User: How does this starting minibinder sit on its target, a SUI1 domain-containing protein from a viral metagenome?

Target: MDLFTNQQDIIHIRIQQRNGKKCLTLISGIANDLDLHKIMRYLKKMYNTNGNVLSDPQYGEIIQLQGDQRKNVHDALIEWKIAEKGDIRIHGG

Starting binder: SEEFEEEFEELIKKAKLSPEQVREFREAIRAFNRIYDRIRRRAEQNGEQSEEEEEELQRARREFKRIMYKFINAILDNRLDEEEQ

A model of the two together, with the target as the first chain:
């Protein structure tokens, strides 16, 4: 039933604190076949925030969004079938 | 399996894909479901899934994911283009 094997297409959504109460939302683990820049642009427009795609030596390419977008990203990834609920791990908060 | 297909029909409905893209995507969904349903029925009859069937299912998942991600990229293009009008 689960289109994603339980073997580790886990998408991670994290918070990174910056200054004061400002934070960043970081998304890693999105499939390489998907265009991360398009996903980032969609999320920026949908949730009226800033964003970028970064290269991380440990996690590969990741999406960075301004603010705490964890719920928004979770809901969007599921709506567009980029992930199932069991394939997303939300950290922090 | 029918619930799986129904979820993709909802995505297709929202997606504003061309008729050819919709046809290709639906064929990919059906192709995967045929393999999944066959393997599931054989596992129910035999009480277990063979290693060969598990490998076949994983190959089918990878192929379907490749096709699905192609269509997700196309859907994102359409959504981004709409906002630039």
């Amino acid at each position: 039933m689960d289109l994603f094997t339980n073997q580790q297409d886990i998408i991670h959504i994290r918070i990174q604190q910056r200054n004061g109460k400002k934070c960043l939302t970081l998304i890693s683990g999105i499939a390489n076949d998907l265009d991360l820049h398009k996903i980032m642009r969609y999320l920026k427009k949908m949730y009226n925030t800033n964003g970028n795609v970064l290269s991380d030596p440990q996690y590969g390419e990741i999406i960075q969004l301004q603010g705490d977008q964890r719920k928004n990203v979770h809901d969007a990834l599921i709506e567009w079938k980029i992930a199932e609920k069991g394939d997303i791990r939300i950290h922090g908060g | 399996s029918e619930e799986f297909e129904e979820e993709f029909e909802e995505l297709i409905k929202k997606a504003k894909l061309s008729p050819e893209q919709v046809r290709e995507f639906r064929e990919a969904i059906r192709a995967f479901n045929r393999i999944y349903d066959r393997i599931r029925r054989r596992a129910e009859q035999n009480g277990e899934q063979s290693e060969e069937e598990e490998e076949e299912l994983q190959r089918a998942r990878r192929e379907f994911k490749r096709i699905m991600y192609k269509f997700i990229n196309a859907i994102l293009d359409n959504r981004l283009d709409e906002e630039e009008q």

Model: The binder's third helix supplies most contacts, running from target A31 and L34 past K38 to Y42, K45 and W80. Its first helix reaches target E79, W80 and K81, and all three helices meet target L3. Every structure and outcome here is computed, with no experiment behind it.

User: Does mutating the binder with I75→M and L80→N strengthen binding?

Model: Yes, predicted binding strengthens, and this becomes the parent sequence. In helix 3, M75 rests on target W80 as isoleucine does. L80 lies against target K38, R41 and K45, whereas N80 hydrogen-bonds to the K38 and Y42 backbones and touches R41 and Y42. Binder R79 and N80 gain backbone hydrogen bonds to target K45, while E84 loses its salt bridge to target R41. The new bonds may help, but this trial isolates neither mutation.

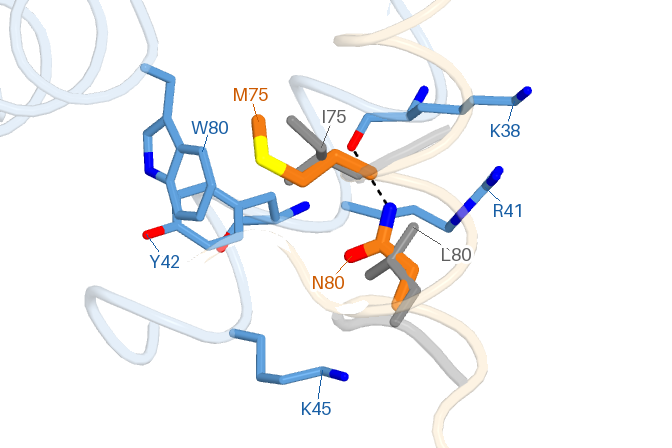
L80→N and I75→M, old side chains gray and new orange, with target K38, R41, Y42, K45 and W80 in blue. Dashes in these pictures mark polar contacts in a single prediction; the text goes by what most predictions agree on, which may be fewer bonds.

User: Would M75→L be considered affinity-maturing?

Model: No, it erodes predicted affinity, so M75 stays. Both residues touch target W80; flexible methionine may fit the ring better than branched leucine.

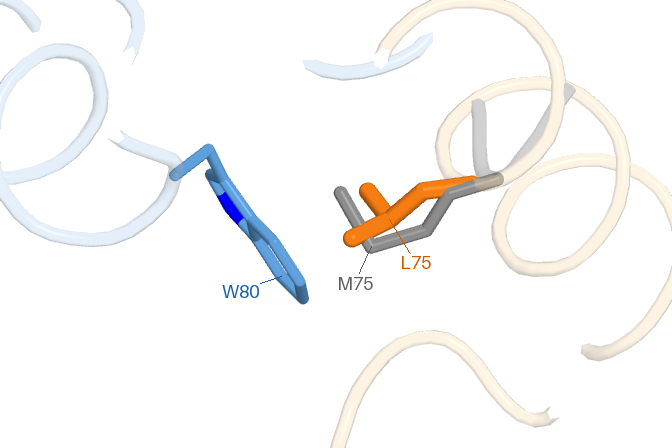
M75→L beside target W80.

User: True or false: K14→R, in helix 1, would boost affinity.

Model: False; modelled affinity stays level, and a tie leaves the parent sequence unchanged. Arginine preserves the salt bridge to target E79 but loses lysine's contact with W80.

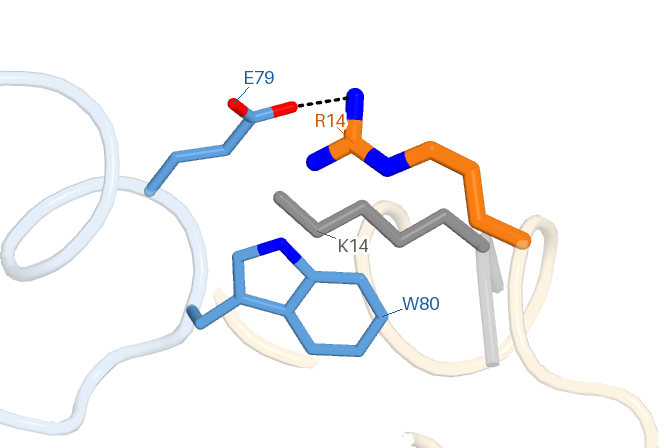
K14→R with target E79 and W80.

User: Is the R61→K variant going to bind worse?

Model: No, about equally in the prediction. This helix 3 arginine only grazes target D2, L3 and N6, and lysine grazes just D2, so little seems at stake.

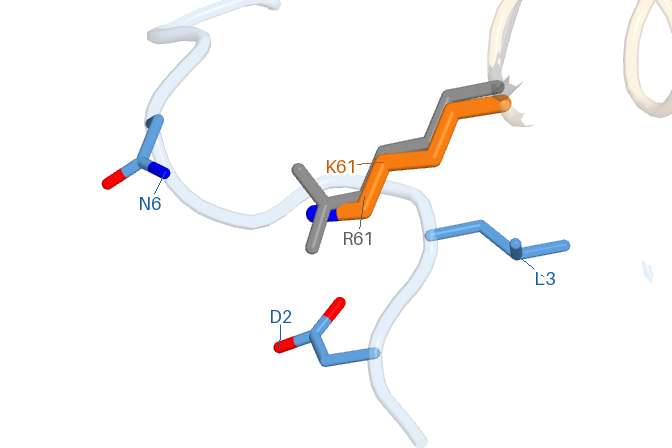
R61→K near target D2, L3 and N6.

User: Do F32→Y and L76→T strengthen binding?

Model: No, predicted binding gets far weaker, with no reliable placement of the binder. In the parent sequence, F32 in helix 2 touches target L3, and L76 in helix 3 nestles against target K38, I39 and Y42. Added polarity could spoil either patch.

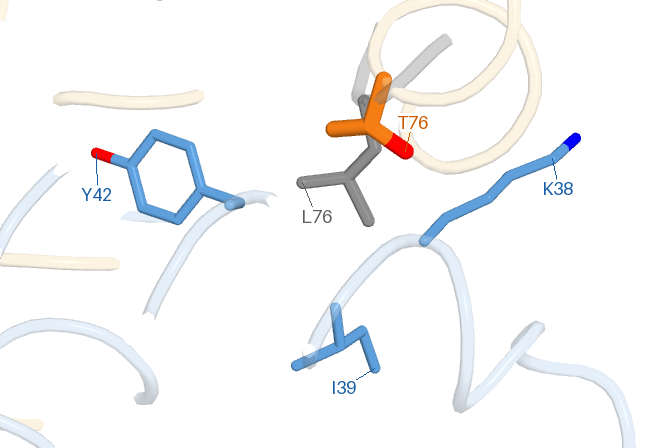
L76→T laid onto the earlier pose, with target K38, I39 and Y42.

User: Would F64→M, in helix 3, mature affinity?

Model: No, computed affinity falls. Phenylalanine presses against target L3, while methionine finds no lasting contact, suggesting that the ring's bulk helps hold that leucine.

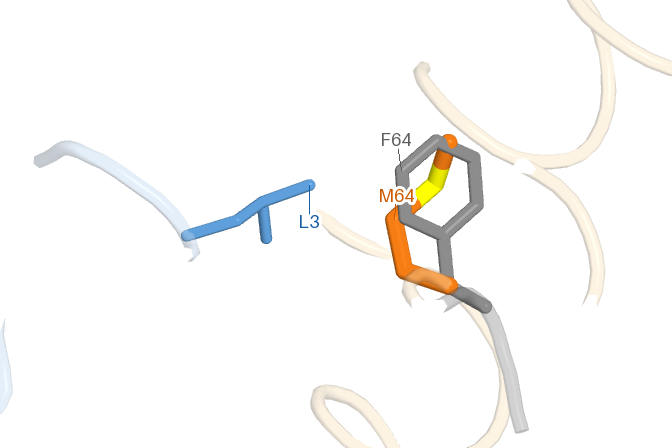
F64→M beside target L3.

User: True or false: F4→L with I72→Q would boost affinity.

Model: False; predicted affinity drops sharply, and the pose becomes uncertain. Binder F4 in helix 1 ordinarily covers target M1 and L3, and I72 in helix 3 meets target L34 and I82. Polar glutamine may suit those greasy neighbours poorly, though this trial alone cannot assign blame.

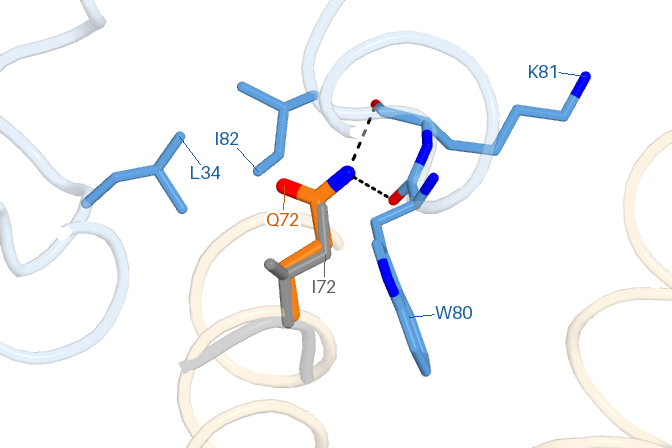
I72→Q among target L34, W80, K81 and I82.

User: Is K14→S going to bind worse?

Model: No, it is expected to bind about equally. Serine gives up the salt bridge to target E79 and the contact with W80, which binder L76 now touches. That bridge appears dispensable.

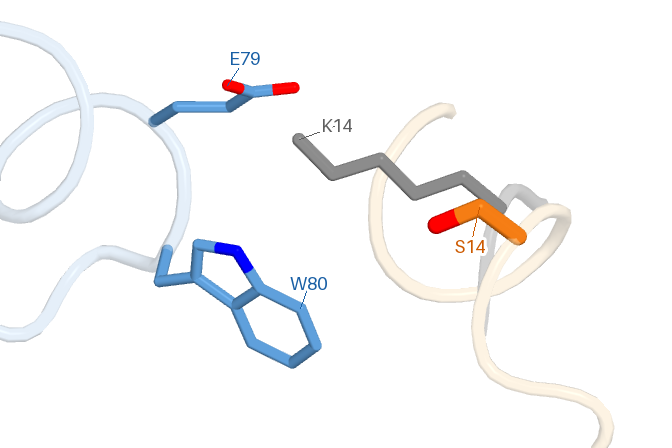
K14→S with target E79 and W80.

User: Does F4→L alone strengthen binding?

Model: No, predicted binding stays about the same, although leucine loses hold of target M1 and L3. This points to I72→Q as the likely source of harm in the earlier pair.

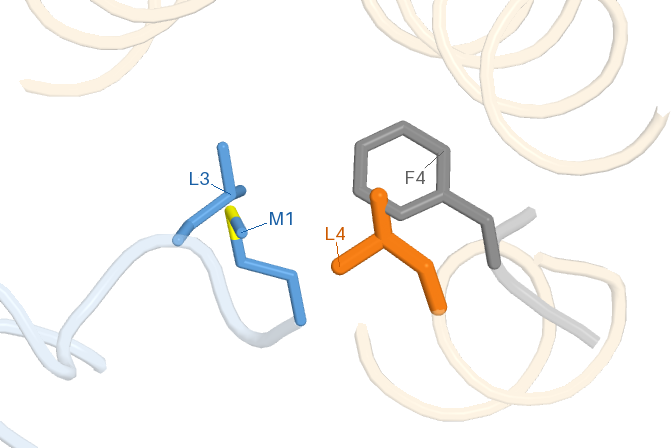
Binder F4→L near target M1 and L3.

User: Would N73→A, in helix 3, count as affinity-maturing?

Model: No, it severely erodes modelled affinity, leaving no trustworthy pose. N73 hydrogen-bonds to the backbone of target D33 and D35 and leans on L34. Alanine's side chain cannot make those bonds, which probably anchor the helix to this target loop.

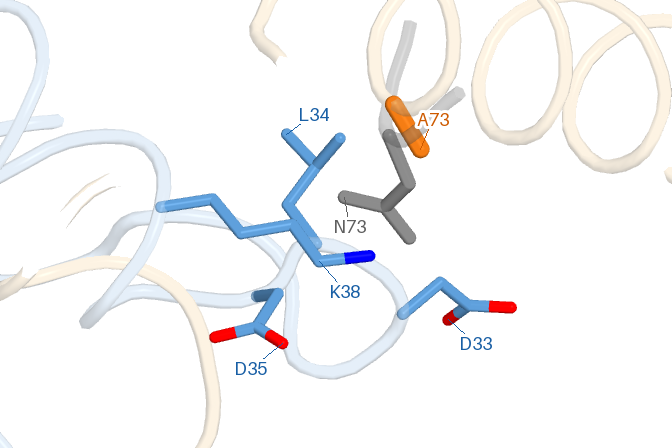
N73→A laid onto the earlier pose, with target D33, L34, D35 and K38.

User: True or false: D77→S, one helical turn along, would boost affinity.

Model: False; expected affinity goes far down, and the binder's position is unresolved. D77 forms a salt bridge with target K38. Neutral serine cannot replace that charge pairing, which appears important.

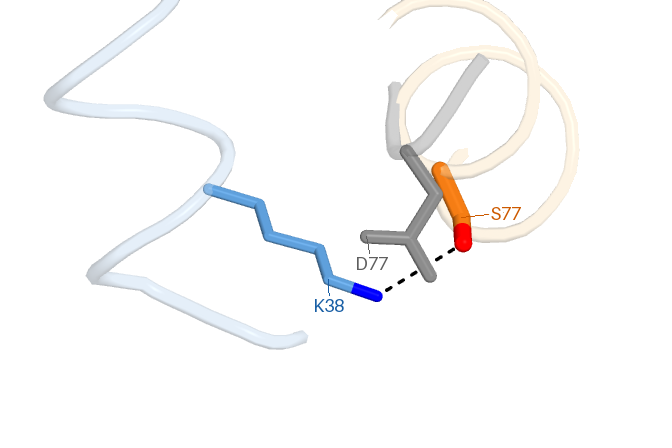
D77→S beside target K38.

User: Is the E7→W variant going to bind worse?

Model: Yes, it is predicted to bind worse. E7 in helix 1 only brushes target M1 and K81. Tryptophan hydrogen-bonds to the target E79 backbone and lies against K81, but binder L11 loses its own contact with that lysine. The large ring may displace more useful packing.

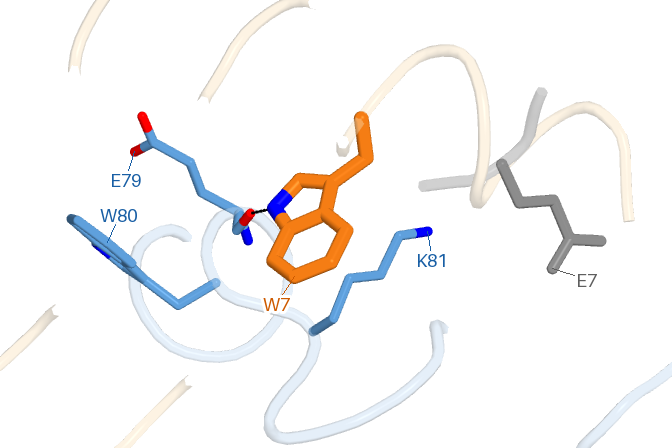
E7→W with target E79, W80 and K81, the old binder laid onto the new pose.

User: Do E7→L and N73→D strengthen binding?

Model: No, computed binding gets much weaker, with no dependable pose. E7 hardly engages the target, whereas N73 bonds to the backbone of target D33 and D35. Aspartate lacks asparagine's hydrogen-bond donor and brings negative charge near those acids, making it the likelier, though unproven, cause.

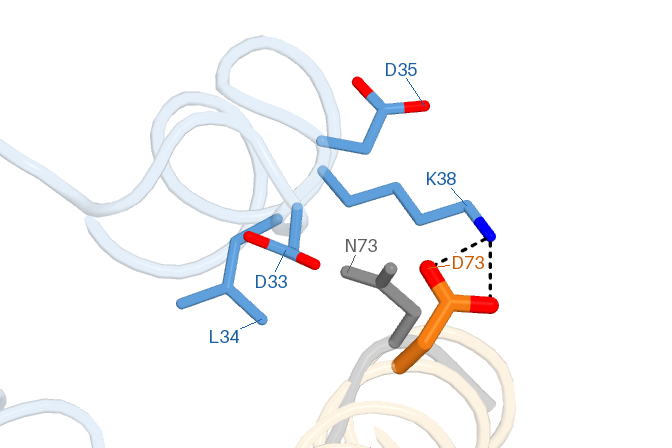
N73→D with target D33, L34, D35 and K38.

User: Would R79→L, in helix 3, be an affinity-maturing mutation?

Model: Yes, it matures predicted affinity and joins the parent sequence. Arginine touches target W80 and makes a backbone hydrogen bond to K45. With leucine the pose shifts, and the side chain meets both target Y42 and W80. Those aromatic rings plausibly prefer an uncharged, hydrophobic partner.

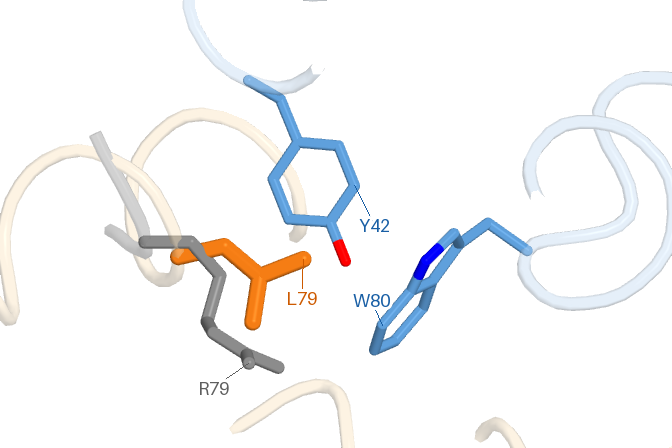
R79→L with target Y42 and W80.

User: True or false: D77→L with E83→M would boost affinity.

Model: False; modelled affinity falls steeply, and no convincing complex emerges. These helix 3 mutations remove salt bridges from D77 to target K38 and from E83 to target K45. The earlier serine trial casts suspicion on losing D77.

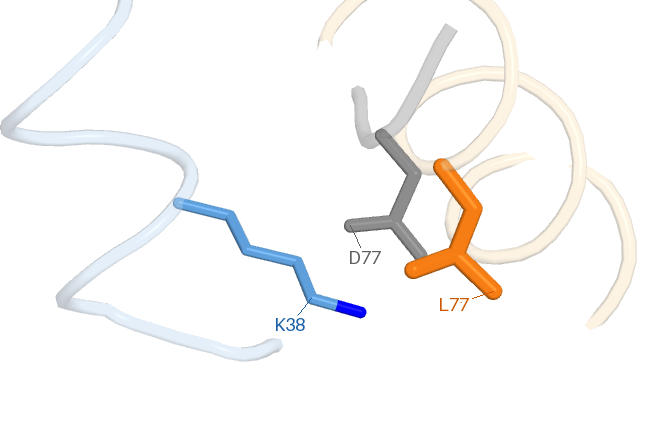
D77→L laid onto the earlier pose, beside target K38.

User: Is E83→M alone going to bind worse?

Model: No, it is predicted to bind better, and it enters the parent sequence. Methionine gives up the salt bridge to target K45 but still touches that lysine and adds Y42, perhaps extending the hydrophobic patch. The pose shifts: binder F4 and F32 gain contact with target L3, F32 also meets M1, and binder L76 leaves target Y42. This further implicates D77→L in the previous trial.

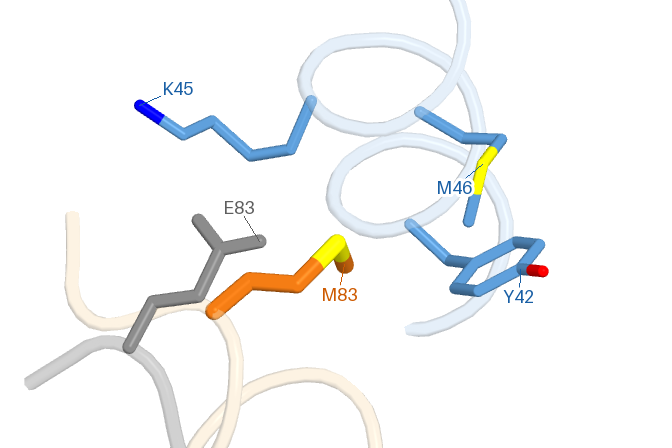
E83→M with target Y42, K45 and M46.

User: Does E6→A, in helix 1, strengthen binding?

Model: No, computed binding stays about the same. Neither residue steadily touches the target. Binder F4 and F32 lose their newly gained contacts, apparently at little cost.

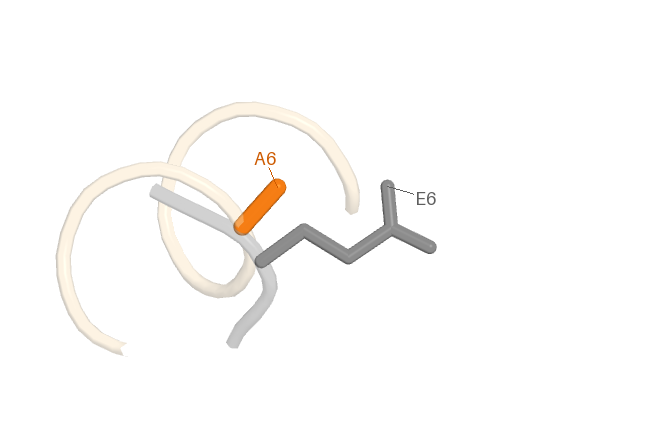
E6→A, with no target residue close enough to draw.

User: Would I72→F with M83→D mature affinity?

Model: No, predicted affinity erodes greatly. I72 touches target L34 and K81, while phenylalanine reaches L34, I39, W80 and I82. Aspartate loses methionine's contacts with target Y42 and K45. Binder K14 and L79 also leave target W80, and K65 loses its hydrogen bond to the target L3 backbone. Crowding at 72, lost packing at 83, or both could be responsible.

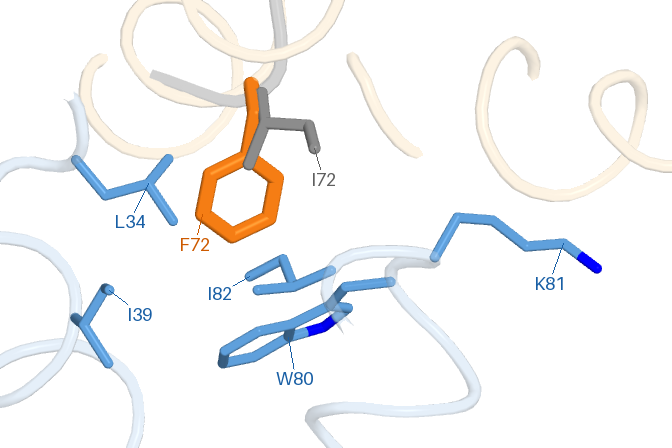
I72→F among target L34, I39, W80, K81 and I82.

User: True or false: M68→F, in helix 3, would boost affinity.

Model: False; expected affinity stays level. Methionine skims target L3, F4 and K81, while phenylalanine settles against K81 and I82. Binder F8 and L76 gain contacts, but K14, I72 and L79 lose some, so the changes may cancel.

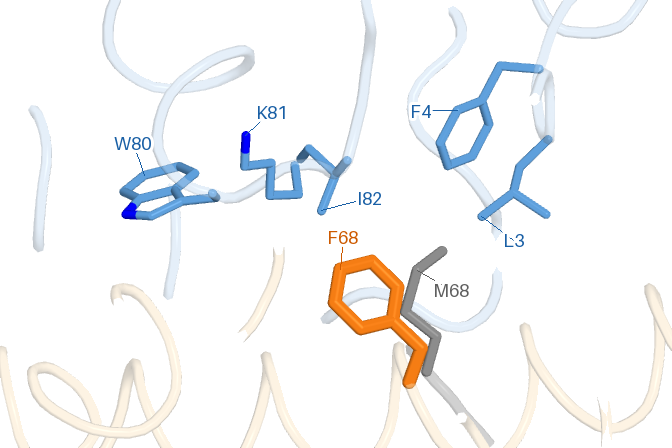
M68→F with target L3, F4, W80, K81 and I82.

User: Which design is best overall?

Model: The one carrying I75→M, R79→L, L80→N and E83→M. It is predicted to bind far better than the start, with a confidently modelled interface.

Final binder: SEEFEEEFEELIKKAKLSPEQVREFREAIRAFNRIYDRIRRRAEQNGEQSEEEEEELQRARREFKRIMYKFINAMLDNLNDEMEQ

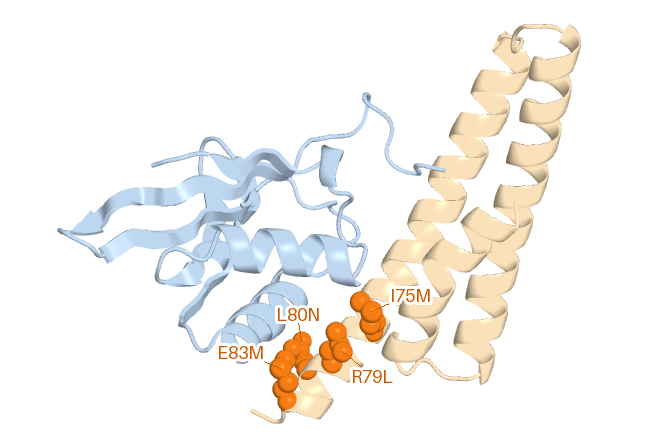
The final complex, target pale blue and binder pale orange, with side chains that differ from the start as orange spheres.

User: What does this target want from a binder?

Model: The predictions favor a third helix combining polar anchors with fitted hydrophobic packing. The anchors are asparagine at 73, for the backbone of target D33 and D35, and aspartate at 77, for target K38. Asparagine at 80 adds backbone bonds, though its separate benefit is unknown.

Around target Y42 and W80, they favor methionine at 75, leucine at 79 and methionine at 83, and against target L3, phenylalanine at 64. Binder I72 and L76 look worth keeping aliphatic, although that evidence comes from paired mutations. Binder positions 4, 6, 14, 61 and 68 tolerate the substitutions tried.

The predictions argue against removing either anchor, putting polar groups into the hydrophobic patches, or adding bulk, such as tryptophan at 7, merely to gain contacts.